Interviewer: How does a helical binder grip a site made mostly of loops, where aromatic and aliphatic side chains sit among acidic groups and exposed backbone? The target is a SpoIIAA-like protein from Hymenobacter.

Target sequence: MPTQLTNGFGKVYLTIDYDAANQWVYNDWIGYQTYTGIIAGADACLLPLREHACSCLLNDNRRVIGPWDHAVEWIVTNWANRAAEQGLTHFAHVASPDSLAAHSAEAMHLGIGGRLQMRMFGDMAQAQSWLRAARLGAVEKQVV

Starting binder, an 81-residue miniprotein: SLEDEMDRLVREAERRGRELRRMKREEGVSEKEAKKRFIREALKLIKEFKAILAAEADSGEEAIRLLEGFERRLDAILRRV

The two are predicted to dock like this:
């Protein structure tokens, strides 16, 4: 069942769901994102990643309002290392092009560097295709 | 009022957006570069408004509501740049 996190006003600001058919964790972020909400959400999604031994995260920011630069340093210096240590390898980030939220994602992408493969997409279908291709590549290597 | 301060900062953002659109038409600035410049200015305005909210908002709920509203208006302007 999807996990829902609510802000101090009772509105859902994040849903987290494991997509068993595609073998990725899906994060759907909604609205303005506080520092403490981002920490709570980023930590919460590590649980299904670990529970399912999942290496792929689909992080959807299409409904995010405004920048979240305030959390970028923590994500880069704390969360990304822990996620990579758990086996996260592919992080697909979806955001509306030329938005304030996409600007924050660019800063995060730069700071993560090569610790995991992060790619930014303006289109959900392209993000999903990239994650599916990563899965197929891993299966082919194991067989060979 | 906090609404008046928001409106002032939105008007400033609108002026900056109009100038960037003029630069695209008249000075060869690309859409990509104009949007990058607008984003840098918008981040400064957000920082200014956060400081005003920290000093003057009656509650955290009011501050977040006003900030979200301001940021929506800035995104709308950015889309037009």
């Amino acid at each position: 069942m999807p996990t829902q996190l609510t802000n101090g006003f009772g509105k859902v600001y994040l849903t987290i769901d494991y997509d068993a058919a595609n073998q990725w964790v899906y994060n759907d972020w909604i609205g303005y994102q506080t520092y403490t909400g981002i920490i709570a959400g980023a930590d919460a999604c590590l649980l299904p990643l670990r529970e399912h031994a999942c290496s792929c995260l689909l992080n959807d920011n299409r409904r995010v309002i405004g920048p979240w630069d305030h959390a970028v340093e923590w994500i880069v210096t704390n969360w990304a290392n822990r996620a990579a240590e758990q086996g996260l390898t592919h992080f697909a980030h979806v955001a509306s092009p030329d938005s304030l939220a996409a600007h924050s994602a660019e800063a995060m992408h730069l700071g993560i560097g090569g610790r995991l493969q992060m790619r930014m997409f303006g289109d959900m279908a392209q993000a999903q295709s990239w994650l599916r291709a990563a899965r197929l590549g891993a299966v082919e290597k194991q067989v060979v | 009022s906090l609404e008046d301060e928001m409106d002032r900062l939105v008007r400033e953002a609108e002026r900056r957006g109009r100038e960037l659109r003029r630069m695209k038409r008249e000075e060869g600035v690309s859409e990509k570069e104009a949007k990058k410049r607008f984003i840098r200015e918008a981040l400064k305005l957000i920082k200014e408004f956060k400081a005003i909210l920290a000093a003057e908002a009656d509650s955290g709920e009011e501050a977040i509501r006003l900030l979200e509203g301001f940021e929506r208006r800035l995104d709308a302007i950015l889309r037009r740049v």

Designer: It has to cover nonpolar surface without stranding polar groups. Here the binder's second and third helices face the target's loop residues F9, Y32, I65 to P67, D98 and S99, along with helical L100 and H103. Every structure and every effect on binding that I describe is a computational prediction, not a measurement.

Interviewer: The first step is D75A, in the binder's third helix. What happens?

Designer: Predicted affinity decreases. D75 rests against the target's L100 and hydrogen-bonds to its backbone. Alanine's side chain cannot make that bond, which may be why the variant has no reliable bound position.

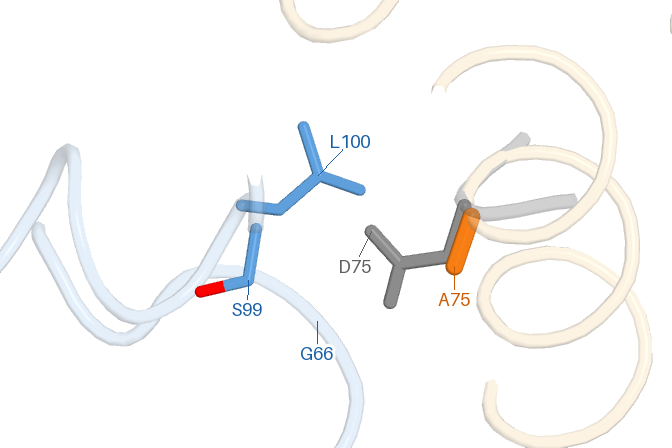
D75A near target G66, S99 and L100, with the old side chain gray, the new one orange and target residues blue. Here and below, any dashes link polar atoms that lie close in one sampled model; the description keeps to bonds found in a majority of the models.

Interviewer: What about A42I, in the second helix?

Designer: It scores below the starting design. Alanine only grazes the target's L100, and isoleucine packs against it, but binder E71 loses its contact with target P67. The added bulk may shift the neighboring fit.

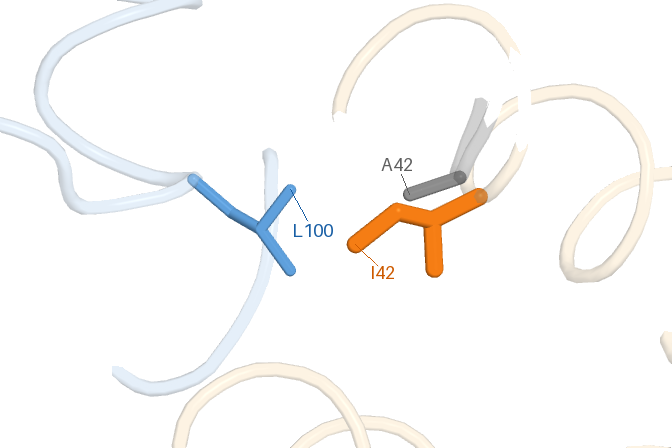
A42I beside target L100.

Interviewer: And I64R, in the third helix?

Designer: That swap is predicted to be deleterious. I64 lies against the target's F9, and with arginine the docking becomes uncertain. A flexible, charged side chain probably covers that ring less well.

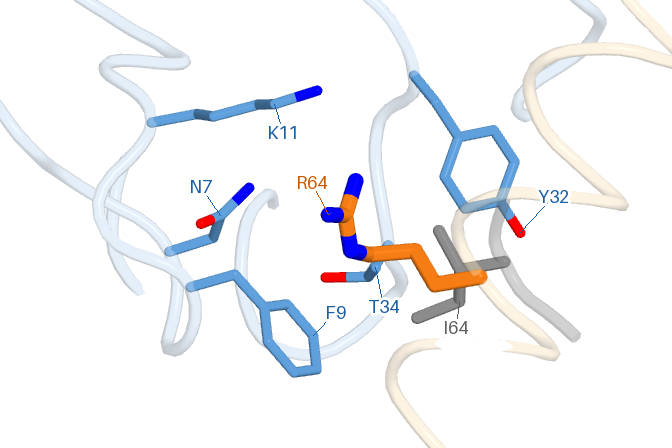
I64R with nearby target residues, including F9, K11 and Y32.

Interviewer: How does L43F, in the second helix, fare?

Designer: It is predicted to bind more tightly. Leucine touches the target's P67, while phenylalanine reaches both P67 and D69. Aromatic rings often stack well on proline, which may outweigh the loss of binder E68's hydrogen bond to the backbone of target Y32. This becomes the best design so far, and the next swap builds on it.

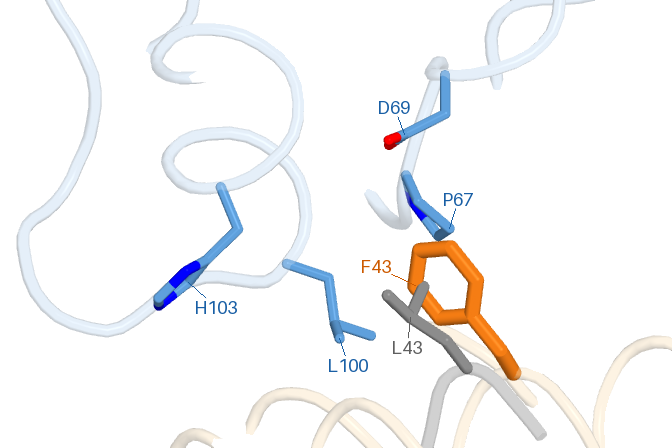
L43F with target P67, D69, L100 and H103.

Interviewer: What does I64V do?

Designer: It scores below the L43F design. Valine still touches the target's F9, so the contacts alone don't explain the drop. Being one carbon smaller, it may fit the ring less snugly.

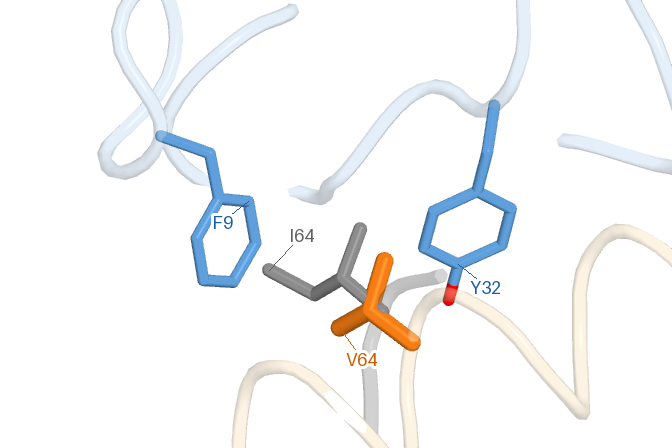
I64V beside target F9 and Y32.

Interviewer: And L67Y, a turn further along the third helix?

Designer: Predicted affinity falls sharply. L67 sits against the target's Y32, and the tyrosine variant finds no convincing placement. A larger, rigid ring with a hydroxyl may not fit where leucine does.

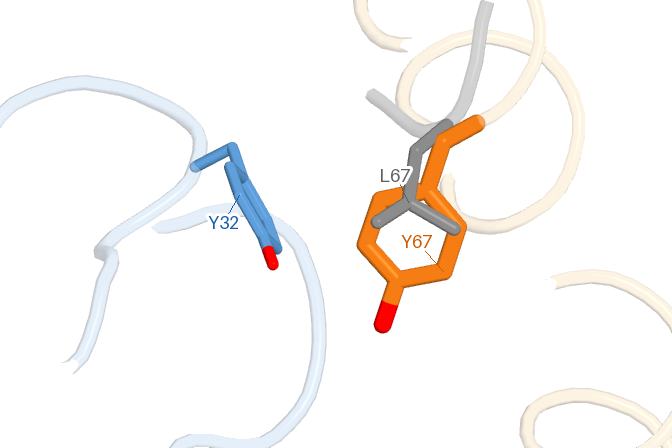
L67Y next to target Y32.

Interviewer: What happens with R79L, near the end of that helix?

Designer: It is predicted to be strongly deleterious. R79 only brushes the target's D98, yet with leucine the bound arrangement is uncertain. Opposite charges attract without close packing, so the arginine may contribute more than its light contact suggests.

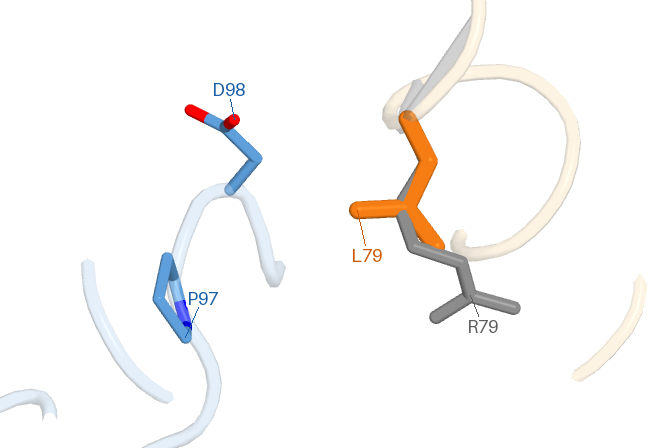
R79L laid onto the earlier design's pose, with target P97 and D98.

Interviewer: And R79Y at the same position?

Designer: This also scores far below the best design so far, with no dependable docking. Tyrosine is large and can hydrogen-bond, but like leucine it is uncharged. Both results fit a role for positive charge near the target's D98.

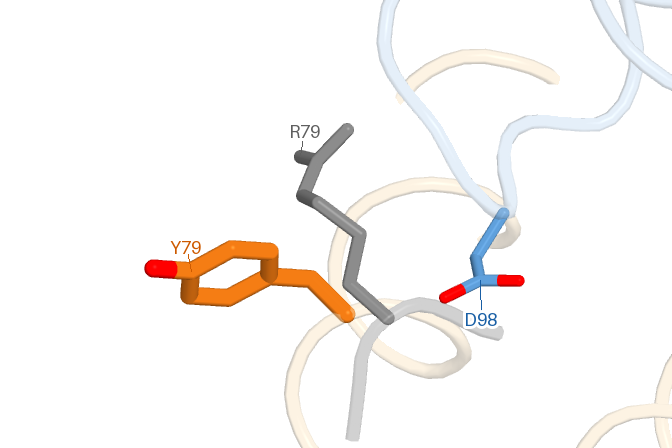
R79Y beside target D98.

Interviewer: What about K35N, in the second helix?

Designer: The variant is predicted to bind much more weakly. K35 lies against the target's D98, and with asparagine the complex is poorly defined. The shorter, neutral side chain presumably gives up both reach and attraction to that acid.

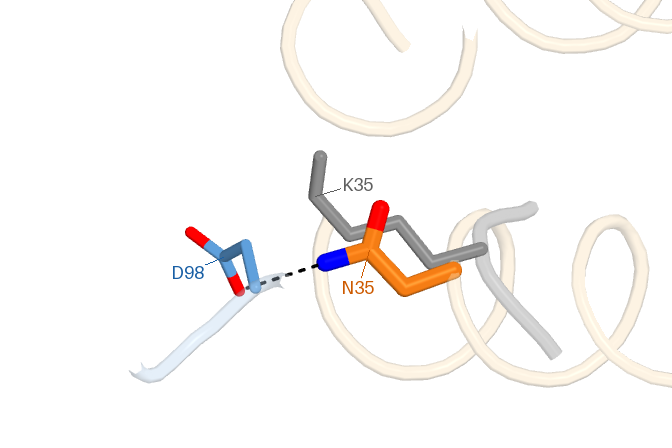
K35N beside target D98.

Interviewer: How does E68I, in the third helix, come out?

Designer: Predicted affinity decreases steeply. In the best design so far, E68 packs against the target's Y32 and I65, whereas the isoleucine variant cannot be placed with confidence. Although those neighbors offer nonpolar surface, the position may need glutamate's length and polar tip.

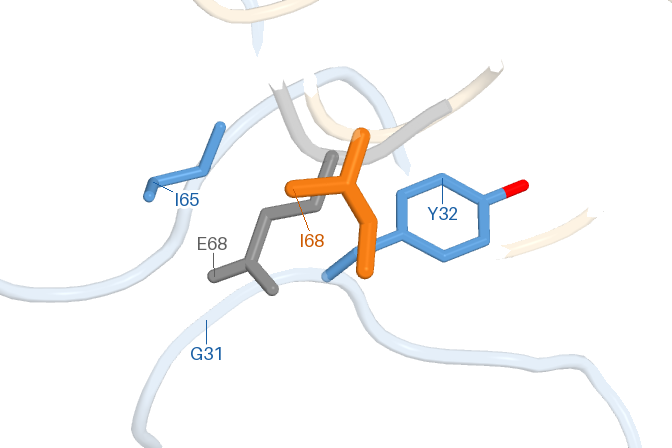
E68I with target G31, Y32 and I65.

Interviewer: The next step repeats D75A, now with L43F present. What is the result?

Designer: It scores far below the best design so far. Here D75 hydrogen-bonds to the target backbone at both G66 and L100, and also packs against L100. Alanine again leaves the docking unresolved, suggesting that the carboxylate anchors the binder to these separate stretches of chain.

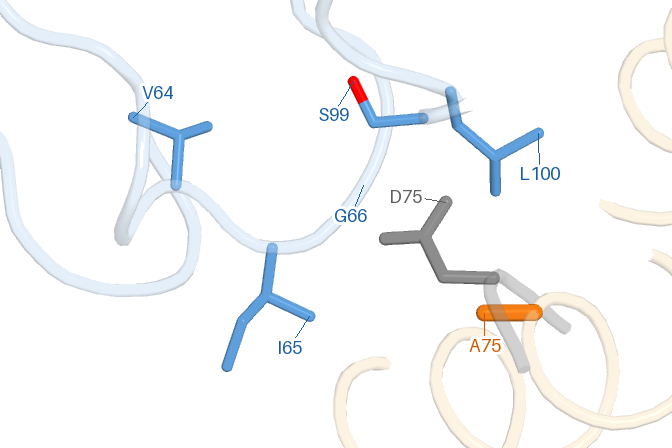
D75A with target V64, I65, G66, S99 and L100.

Interviewer: And K36R, in the second helix?

Designer: It is predicted to be deleterious. The charge is preserved, and neither side chain makes a consistent contact with the target, so the contacts offer no explanation.

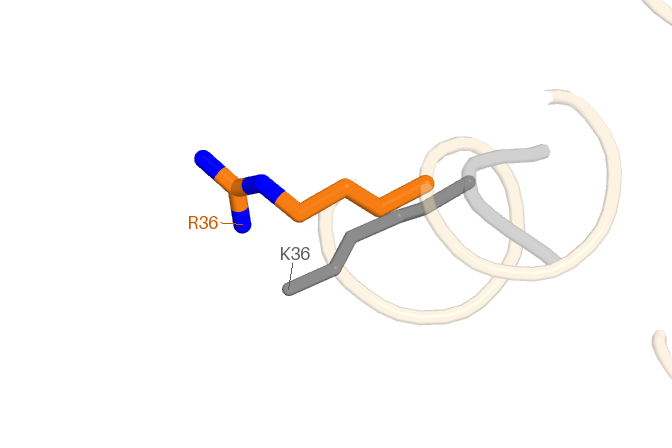
K36R, with no target residue close enough to be drawn.

Interviewer: Next door, what does K35S do?

Designer: Predicted binding is much weaker. Lysine's contact with the target's D98 gives way to an uncertain pose. Serine, like asparagine, is polar but short and neutral, so polarity alone seems insufficient here.

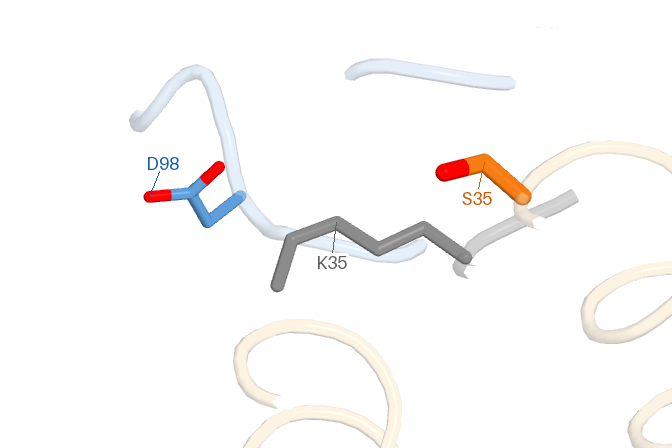
K35S beside target D98.

Interviewer: What about D75V?

Designer: That swap is predicted to be highly deleterious, and no trustworthy pose emerges. Valine could in principle pack against the target's L100, but its side chain cannot replace aspartate's hydrogen bonds to the G66 and L100 backbone.

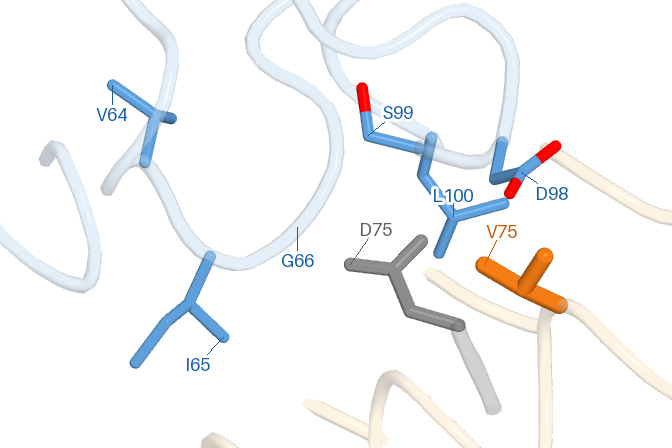
D75V among target residues including G66, S99 and L100.

Interviewer: And I64E?

Designer: Predicted affinity drops a long way. Glutamate puts a charge where isoleucine covers the target's F9, and the binder's placement becomes doubtful. Together with arginine and valine, it suggests that this spot favors a nonpolar side chain of sufficient size.

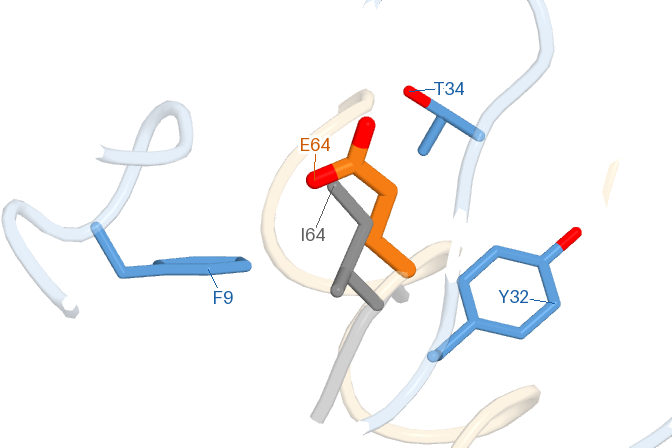
I64E with target F9, Y32 and T34.

Interviewer: How does D75T fare?

Designer: It scores far below the best design so far and has no clear binding mode. Threonine can hydrogen-bond, but its short, neutral hydroxyl probably cannot bridge the target's G66 and L100 backbone as a carboxylate does.

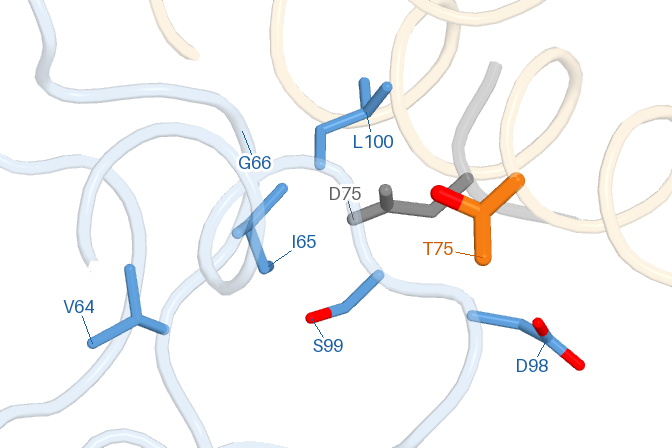
D75T among target residues including G66, S99 and L100.

Interviewer: What happens with E71F, in the third helix?

Designer: Predicted affinity increases greatly, and the swap is kept. Glutamate touches the target's Y32 and G66, while phenylalanine retains both and adds I65 and P67. A ring probably suits this largely nonpolar patch better than a charge that is costly to bury.

The surroundings adjust too. Binder E68 regains its hydrogen bond to the backbone of target Y32. Binder L74 now packs against target L100 as D75 and L78 stop doing so, and D75 settles against target S99. These shifts may contribute to the gain.

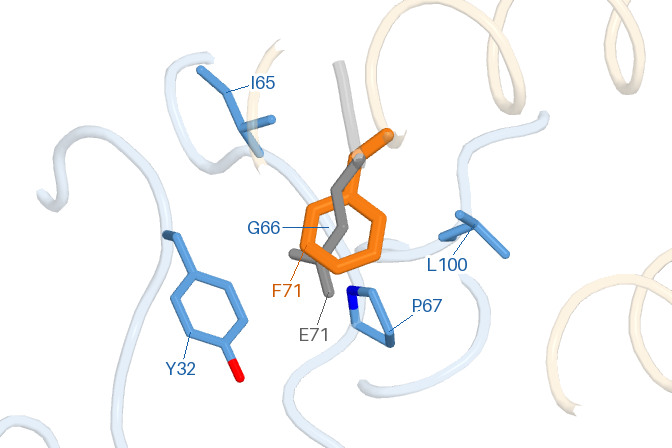
E71F with target Y32, I65, G66, P67 and L100.

Interviewer: Which design is best overall?

Designer: L43F+E71F, which scores far above the start and has a confidently predicted interface.

Its sequence: SLEDEMDRLVREAERRGRELRRMKREEGVSEKEAKKRFIREAFKLIKEFKAILAAEADSGEEAIRLLEGFFRRLDAILRRV

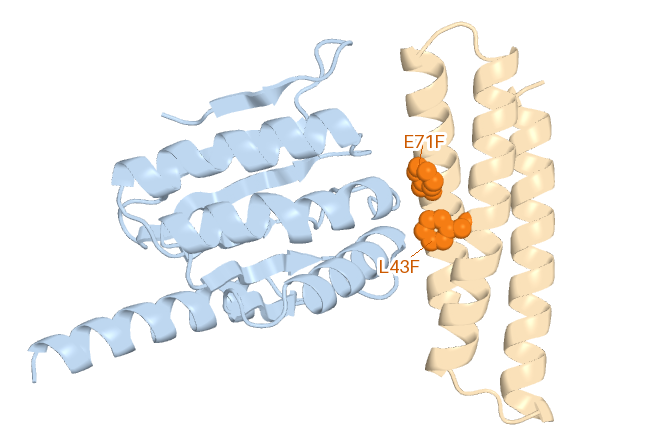
The whole final complex, with the target pale blue, the binder pale orange and the L43F+E71F side chains as orange spheres.

Interviewer: So what does this target want from a binder?

Designer: The predictions favor phenylalanine at binder positions 43 and 71, the first against the target's P67 and the second spanning Y32 and I65 to P67. They favor keeping isoleucine at 64 against target F9, and leucine over tyrosine at 67. Binder I39, I46 and L74 add nonpolar contacts in the model, though no swap tests them.

Among polar positions, they favor aspartate at 75 and glutamate at 68, which hydrogen-bond to the target backbone at L100 and Y32 respectively, and positive side chains at 35 and 79 near target D98.

They disfavor charge or a smaller side chain at 64, neutral replacements at 35 and 79, and trading the backbone-binding acids for small or branched residues. Extra bulk is no sure gain either, as position 42 shows. The best predicted binding comes from covering the patch around the target's P67 with aromatic rings while keeping the polar anchors around it.